Target, a CMP/dCMP-type deaminase domain-containing protein: METTDADLIKRAAEALNPQQLADGSWVADVGAAVEAGDGTVHTGASVGGYLSVCAEQSALSQMVSRTGPVLRRVVAVWADPDGGALHVLPPCGRCREFLRVLRQENLDAIVVLGPDHRTTLRELLPVHGWHAEQV

Starting nanobody binder, numbered sequentially along the chain: QVQLVESGGGLVQAGGSLRLSCAASGFTVSNYTMWWYRQAPGKEREWVAAISARDGSTWYADSVKGRFTISRDNAKNTVYLQMNSLKPEDTAVYYCNVLVITGGKPKGDYWGQGTQVTVSA

Backbone model:
Amino acid sequence: METTDADLIKRAAEALNPQQLADGSWVADVGAAVEAGDGTVHTGASVGGYLSVCAEQSALSQMVSRTGPVLRRVVAVWADPDGGALHVLPPCGRCREFLRVLRQENLDAIVVLGPDHRTTLRELLPVHGWHAEQV
Amino acid sequence: QVQLVESGGGLVQAGGSLRLSCAASGFTVSNYTMWWYRQAPGKEREWVAAISARDGSTWYADSVKGRFTISRDNAKNTVYLQMNSLKPEDTAVYYCNVLVITGGKPKGDYWGQGTQVTVSA
Repeated sequence: METTDADLIKRAAEALNPQQLADGSWVADVGAAVEAGDGTVHTGASVGGYLSVCAEQSALSQMVSRTGPVLRRVVAVWADPDGGALHVLPPCGRCREFLRVLRQENLDAIVVLGPDHRTTLRELLPVHGWHAEQV
Repeated sequence: QVQLVESGGGLVQAGGSLRLSCAASGFTVSNYTMWWYRQAPGKEREWVAAISARDGSTWYADSVKGRFTISRDNAKNTVYLQMNSLKPEDTAVYYCNVLVITGGKPKGDYWGQGTQVTVSA
């Protein structure tokens, strides 16, 4: 199903399920949605803690297992603890590189920053990889 | 009980204007992002506009930017969609929508029954 960026934001919000674990870390306080190259949408939630998983990584892992590594769009969200405001989050640096190493062409994937605001992974990761200059 | 009731639709000539209303009950509109969608016959429902919780930032689909304005009246717990310079392509059922989130978790995705807008050429 084709979706607007606003729809993708709402799909990401559906993954929110914040819970605090016994060690004080949080899970599912960030939700994410990815649109695969075939137009399917996959969602995932964050897992906090020392060995954490970002919501984007969680959603992308589902996408890879179900359809493959081609990413068209990605968005992540969190909501105020009192449930009122919904916030769109840009991916952290680890997630940006994670998306890229899956496929170089994912640099052309859309990163949704709001219902009518988007950018590309390329713009968020203009220098990448282990290409050291020889001096 | 969350309810959304749209009104203000009708038949209008191209170039004309309409203002849609979405009266909300069971929640406070300023606490959530409020969304307008539309669905033309035989087409998928598409997003039109949104107004953010609290600060009232607004966003619009490219197809309606500059012509439509979303607003809200917190005292009346109502959201509006002012539609100007209407085109036949704007013919659709228009829906008001809210995703209610409590404690950071979605509790329900609520839709009104819709109001028909028909723009004649």

All structures, and all verdicts on whether a substitution strengthened, weakened or maintained binding, were computed rather than measured.

## Mutant 1: G104Y

The G104Y substitution replaced a binder CDR3 glycine that lay loosely against target L16, P18, A79, D80 and P81. The mutant ranked worse than the starting design, which remained the parent sequence. The tyrosine only grazed target W26, and although binder L99 gained contacts, others were lost, including the hydrogen bond from the binder Y60 backbone to target D116. The ring probably did not fit the glycine's space and shifted the binder.

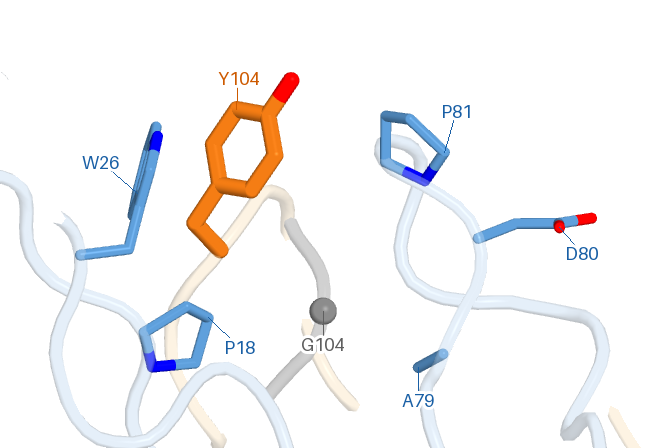
G104Y is shown with target P18, W26, A79, D80 and P81, with the old side chain in gray, the new one in orange and target residues in blue. Dashes in these pictures mark polar contacts in a single prediction; a bond that most other predictions lack is treated as absent in the text.

## Mutant 2: N31T and P106F

In CDR1, N31T changed a residue that brushed target G84 and A85, while in CDR3, P106F replaced a proline resting on target E14 and L16. The pair ranked better and became the parent sequence. Binder T31 remained peripheral, whereas F106 lay against target helix residues A13 and E14 and formed a main-chain hydrogen bond with target L16. Binder L99 also met target K10. Unlike proline, phenylalanine has a backbone NH to donate, a plausible advantage, although neither substitution was tested alone.

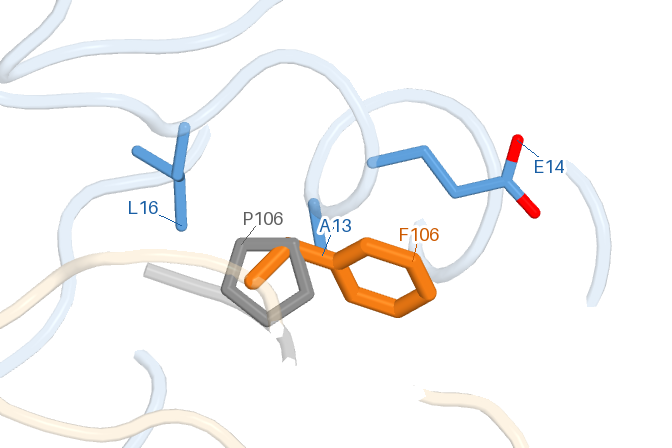
P106F is shown beside target A13, E14 and L16.

## Mutant 3: K105R and F106P

K105R altered the binder lysine hydrogen-bonded to target N17, and F106P removed the phenylalanine that contacted target A13, E14 and L16. This combination ranked worse than the parent sequence. Arginine preserved the bond to target N17, but proline lost the main-chain bond to target L16, and binder L99 left target K10. These losses made the proline the likelier cause.

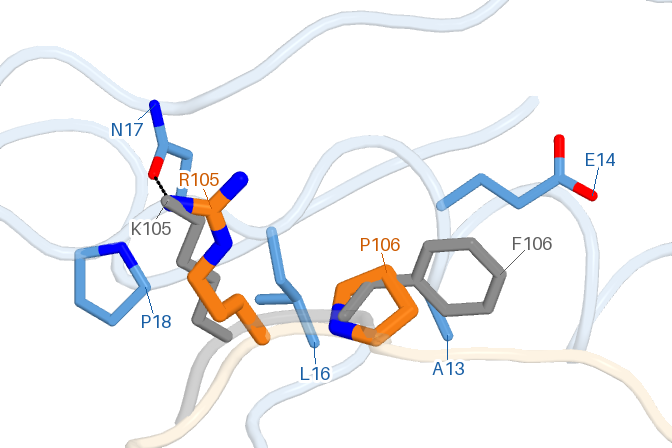
F106P and K105R are shown with target A13, E14, L16, N17 and P18.

## Mutant 4: R54Y and K105R

R54Y replaced a CDR2 arginine in marginal contact with target D82 and G83, and K105R again changed the lysine at target N17. The mutant ranked better, and both substitutions were carried forward. Binder Y54 settled against target H87. Binder R105 kept the bond to target N17 and also reached target P18, both packing against it and hydrogen-bonding to its backbone. Either the aromatic contact or arginine's additional hydrogen-bond donors could have accounted for the gain.

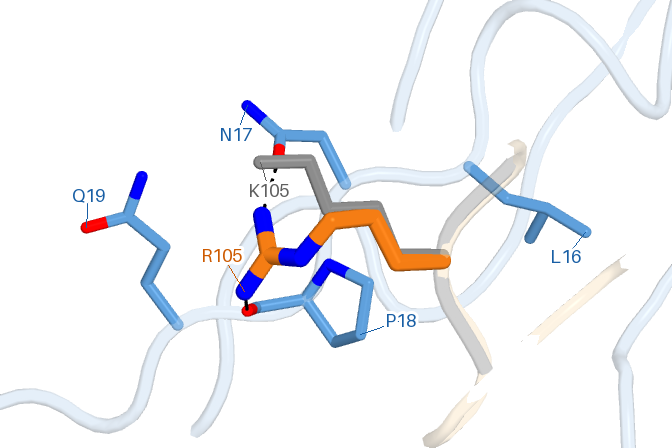
K105R is shown alongside target L16, N17, P18 and Q19.

## Mutant 5: R105I

Binder R105, which hydrogen-bonded to target N17 and the P18 backbone, was next changed alone. R105I ranked worse and was not retained. Isoleucine still touched target P18 but made neither bond, suggesting that this target loop was better served by a long polar side chain than by nonpolar contact alone.

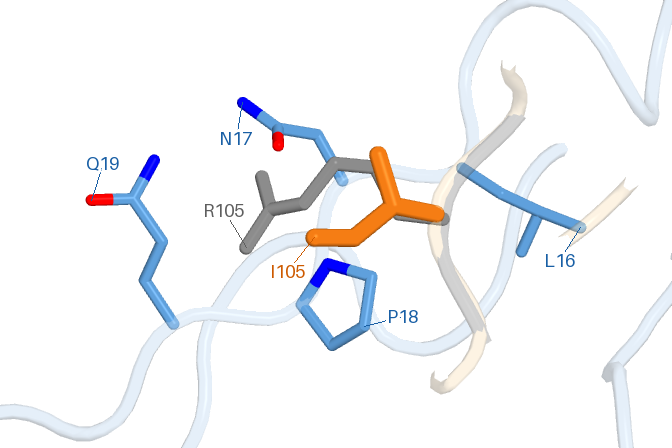
R105I is shown with target L16, N17, P18 and Q19.

## Mutant 6: W59H and G103Y

W59H changed a CDR2 tryptophan lying against target P115 and D116, and G103Y changed a CDR3 glycine that skimmed target P18 and P81. The ranking was essentially unchanged, so the parent sequence was kept. Binder H59 retained both contacts and hydrogen-bonded to target D116, which lost its salt bridge with binder K65. Binder Y103 made only slight contact. The polar gain and loss may have offset each other.

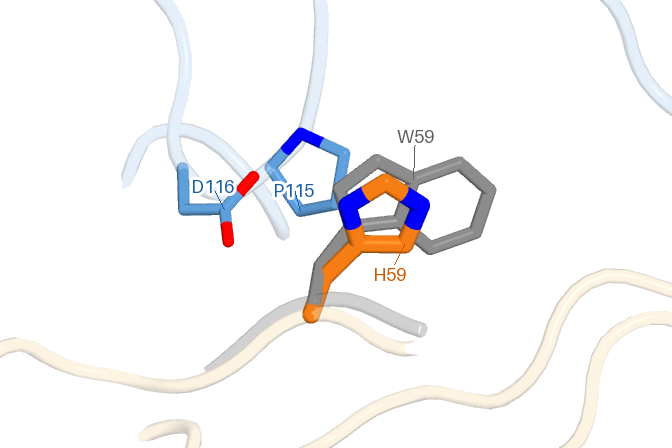
W59H is shown next to target P115 and D116.

## Mutant 7: Y54E and G104P

Y54E removed the binder ring resting on target H87, and G104P replaced the glycine near target P18, A79 and P81. Together they ranked far worse. Neither new residue maintained contact with the target. Binder L99 and I101 found additional packing, but R105 and Y60 lost their hydrogen bonds to the target. Proline's restricted backbone may have reshaped CDR3, though its effect could not be separated from that of the glutamate.

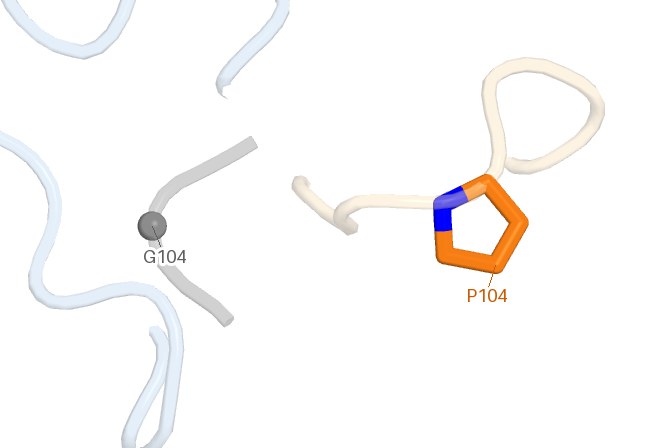
G104P is shown with the old binder superimposed on the new pose and no target residue within drawing range.

## Mutant 8: Y54R and L99A

The substitutions Y54R and L99A changed binder residues that packed against target H87 and K10, respectively. The result ranked far worse than the parent sequence. Binder R54 formed a salt bridge with target D80, while A99 had no lasting contact. The new charge pair apparently did not compensate for the lost packing, but the share due to each position was unresolved.

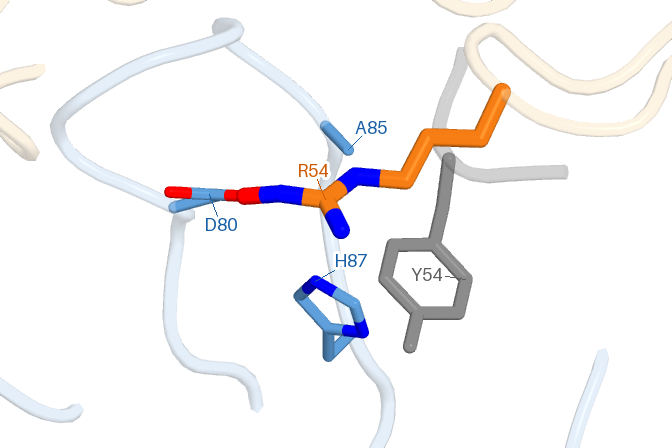
Y54R is shown with target D80, A85 and H87.

## Mutant 9: I101L and G103D

Within CDR3, I101L altered a residue contacting target A79, and G103D replaced the glycine lightly touching target P18 and P81. This mutant ranked worse. Binder L101 packed against target A79 and L86, and binder D103 stayed at the margin. The contacts did not explain the decline.

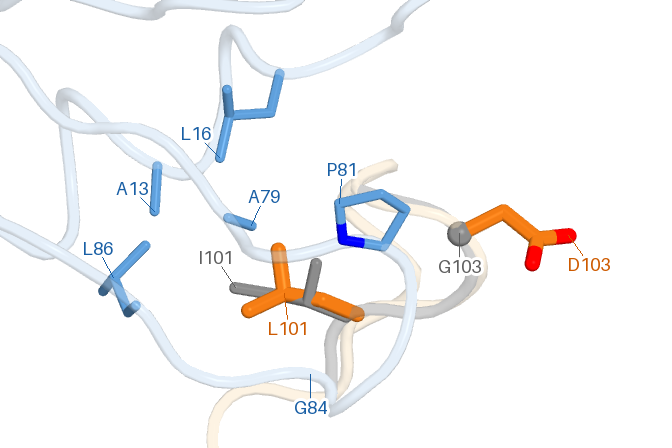
I101L and G103D are shown among target A13, L16, A79, P81, G84 and L86.

## Mutant 10: T33S and G104N

T33S trimmed a CDR1 residue that grazed target L86, and G104N added a side chain at the glycine near target P18 and A79. The pair ranked far worse. Binder S33 remained marginal, yet N104 packed against target P18 and A79 and hydrogen-bonded to the backbones of target D29 and A79. These added contacts did not account for the outcome, which may instead have reflected strain in a loop conformation suited to glycine.

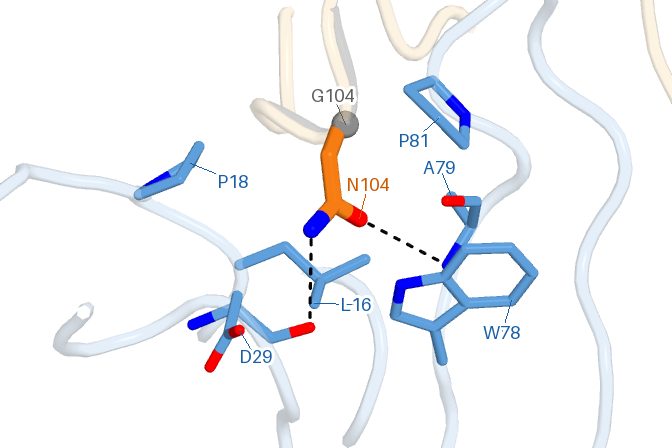
G104N is shown with target L16, P18, D29, W78, A79 and P81.

## Mutant 11: D109Q

D109Q neutralized the CDR3 aspartate that formed a salt bridge with target K10. On its own, this substitution ranked far worse. No reliable binding pose was predicted, so new contacts could not be assigned. Because glutamine can hydrogen-bond but carries no charge, the result suggested that charge pairing with target K10 helped anchor the binder.

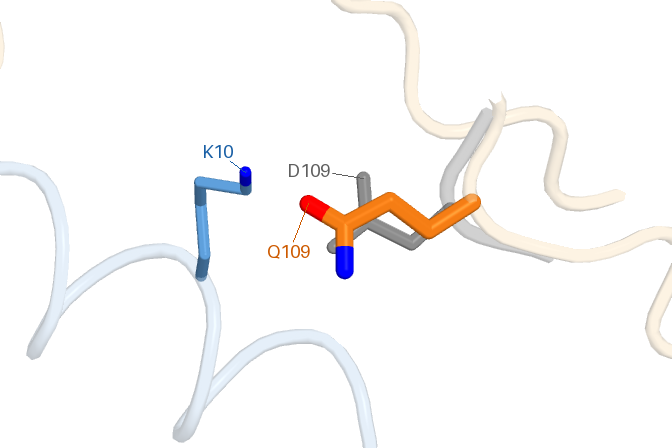
D109Q is shown near target K10, with the mutant overlaid on the earlier design's pose.

## Mutant 12: R105I and F106P

R105I and F106P replaced adjacent binder residues that together engaged target A13, E14, L16, N17 and P18. Relative to the parent sequence, the mutant ranked far worse. Isoleucine touched target P18 and proline touched target E14 and L16, but the hydrogen bonds from both positions disappeared, as did the contact of binder A53 with target A85. The decline exceeded that of R105I alone, supporting a separate contribution from binder F106.

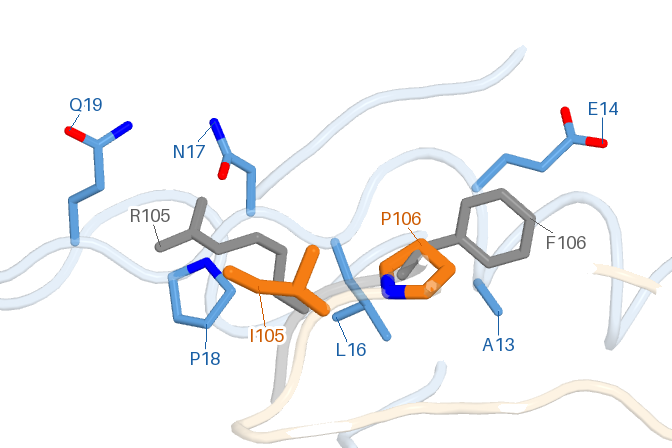
R105I and F106P are shown with target A13, E14 and L16 through Q19.

## Mutant 13: G104P

G104P was now the sole substitution, at the binder glycine bordering target L16, P18 and A79 through P81. It ranked far worse, and the complex could not be modelled with confidence. Proline was therefore damaging even without Y54E. Taken with the tyrosine and asparagine mutants, this pointed to a need for glycine's small size or backbone freedom.

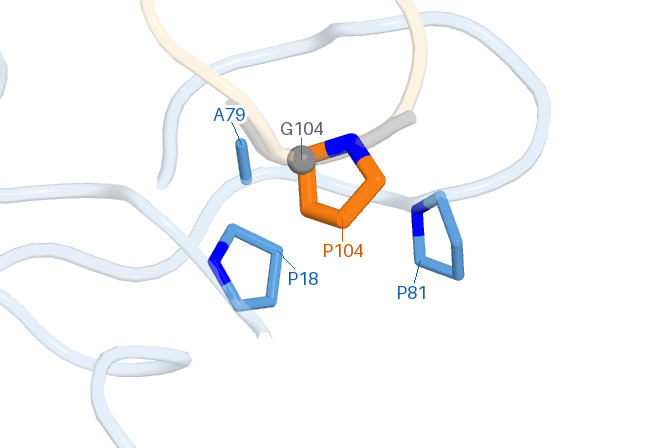
G104P is shown beside target P18, A79 and P81.

## Mutant 14: T33D

T33D placed a carboxylate at the CDR1 position where threonine made only faint contact with target L86. The mutant ranked better and became the parent sequence. Binder D33 lay against target A85 and hydrogen-bonded to the backbone of target L86. Binder Y37 and I101 also gained packing with target D7 and L86, respectively. Aspartate readily accepts hydrogen bonds from backbone NH groups, and it probably secured a target segment that threonine and serine had scarcely engaged.

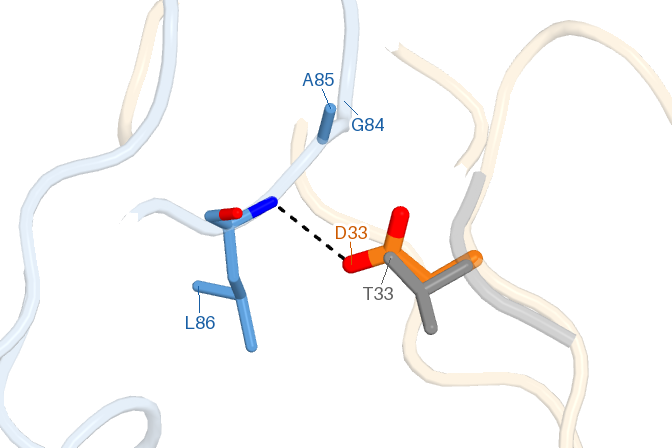
T33D is shown with target G84, A85 and L86.

## Mutant 15: F106Y and D109W

F106Y added a hydroxyl to the binder ring on target A13 and E14, while D109W replaced the aspartate that paired with target K10 and sat near the like-charged target E14. This mutant ranked far worse and yielded no dependable pose. Given the D109Q result, loss of the salt bridge was the likeliest cause, outweighing any relief of repulsion, although the tryptophan's bulk or the new hydroxyl could have contributed.

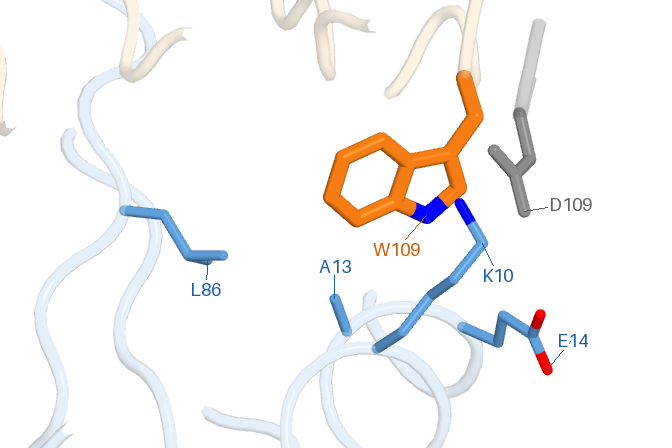
D109W is shown with target K10, A13, E14 and L86.

## Final design and target preferences

The best design overall was mutant 14: QVQLVESGGGLVQAGGSLRLSCAASGFTVSTYDMWWYRQAPGKEREWVAAISAYDGSTWYADSVKGRFTISRDNAKNTVYLQMNSLKPEDTAVYYCNVLVITGGRFKGDYWGQGTQVTVSA

It carried N31T, T33D, R54Y, K105R and P106F, ranked far better than the starting nanobody, and had a confidently predicted interface.

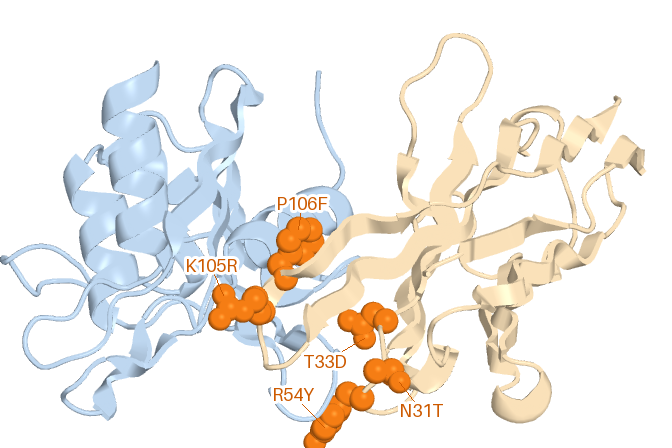
The final complex is shown with the target in pale blue, the binder in pale orange and side chains that differ from the start as orange spheres.

Along the target helix bearing K10, A13 and E14, the predictions favored an aspartate at binder position 109 to pair with the lysine, and a phenylalanine at 106 to cover the helix while bonding through its backbone to target L16. Binder L99 added packing on target K10, although its contribution was never isolated. The target's loops favored partners for their exposed backbone: arginine at binder position 105 for target N17 and P18, and aspartate at binder position 33 for target L86. Tyrosine at binder position 54, against target H87, was supported only by paired substitutions.

Binder W35, Y37 and W47 supplied an aromatic surface against target A6, D7, K10, P115 and D116 but were never varied. Binder position 59 tolerated histidine when accompanied by G103Y.

The predictions disfavored removing the charge at binder position 109, placing isoleucine at 105 or returning proline to 106. They also disfavored every mutant that replaced binder G104, even when the replacement made more contacts than the glycine had.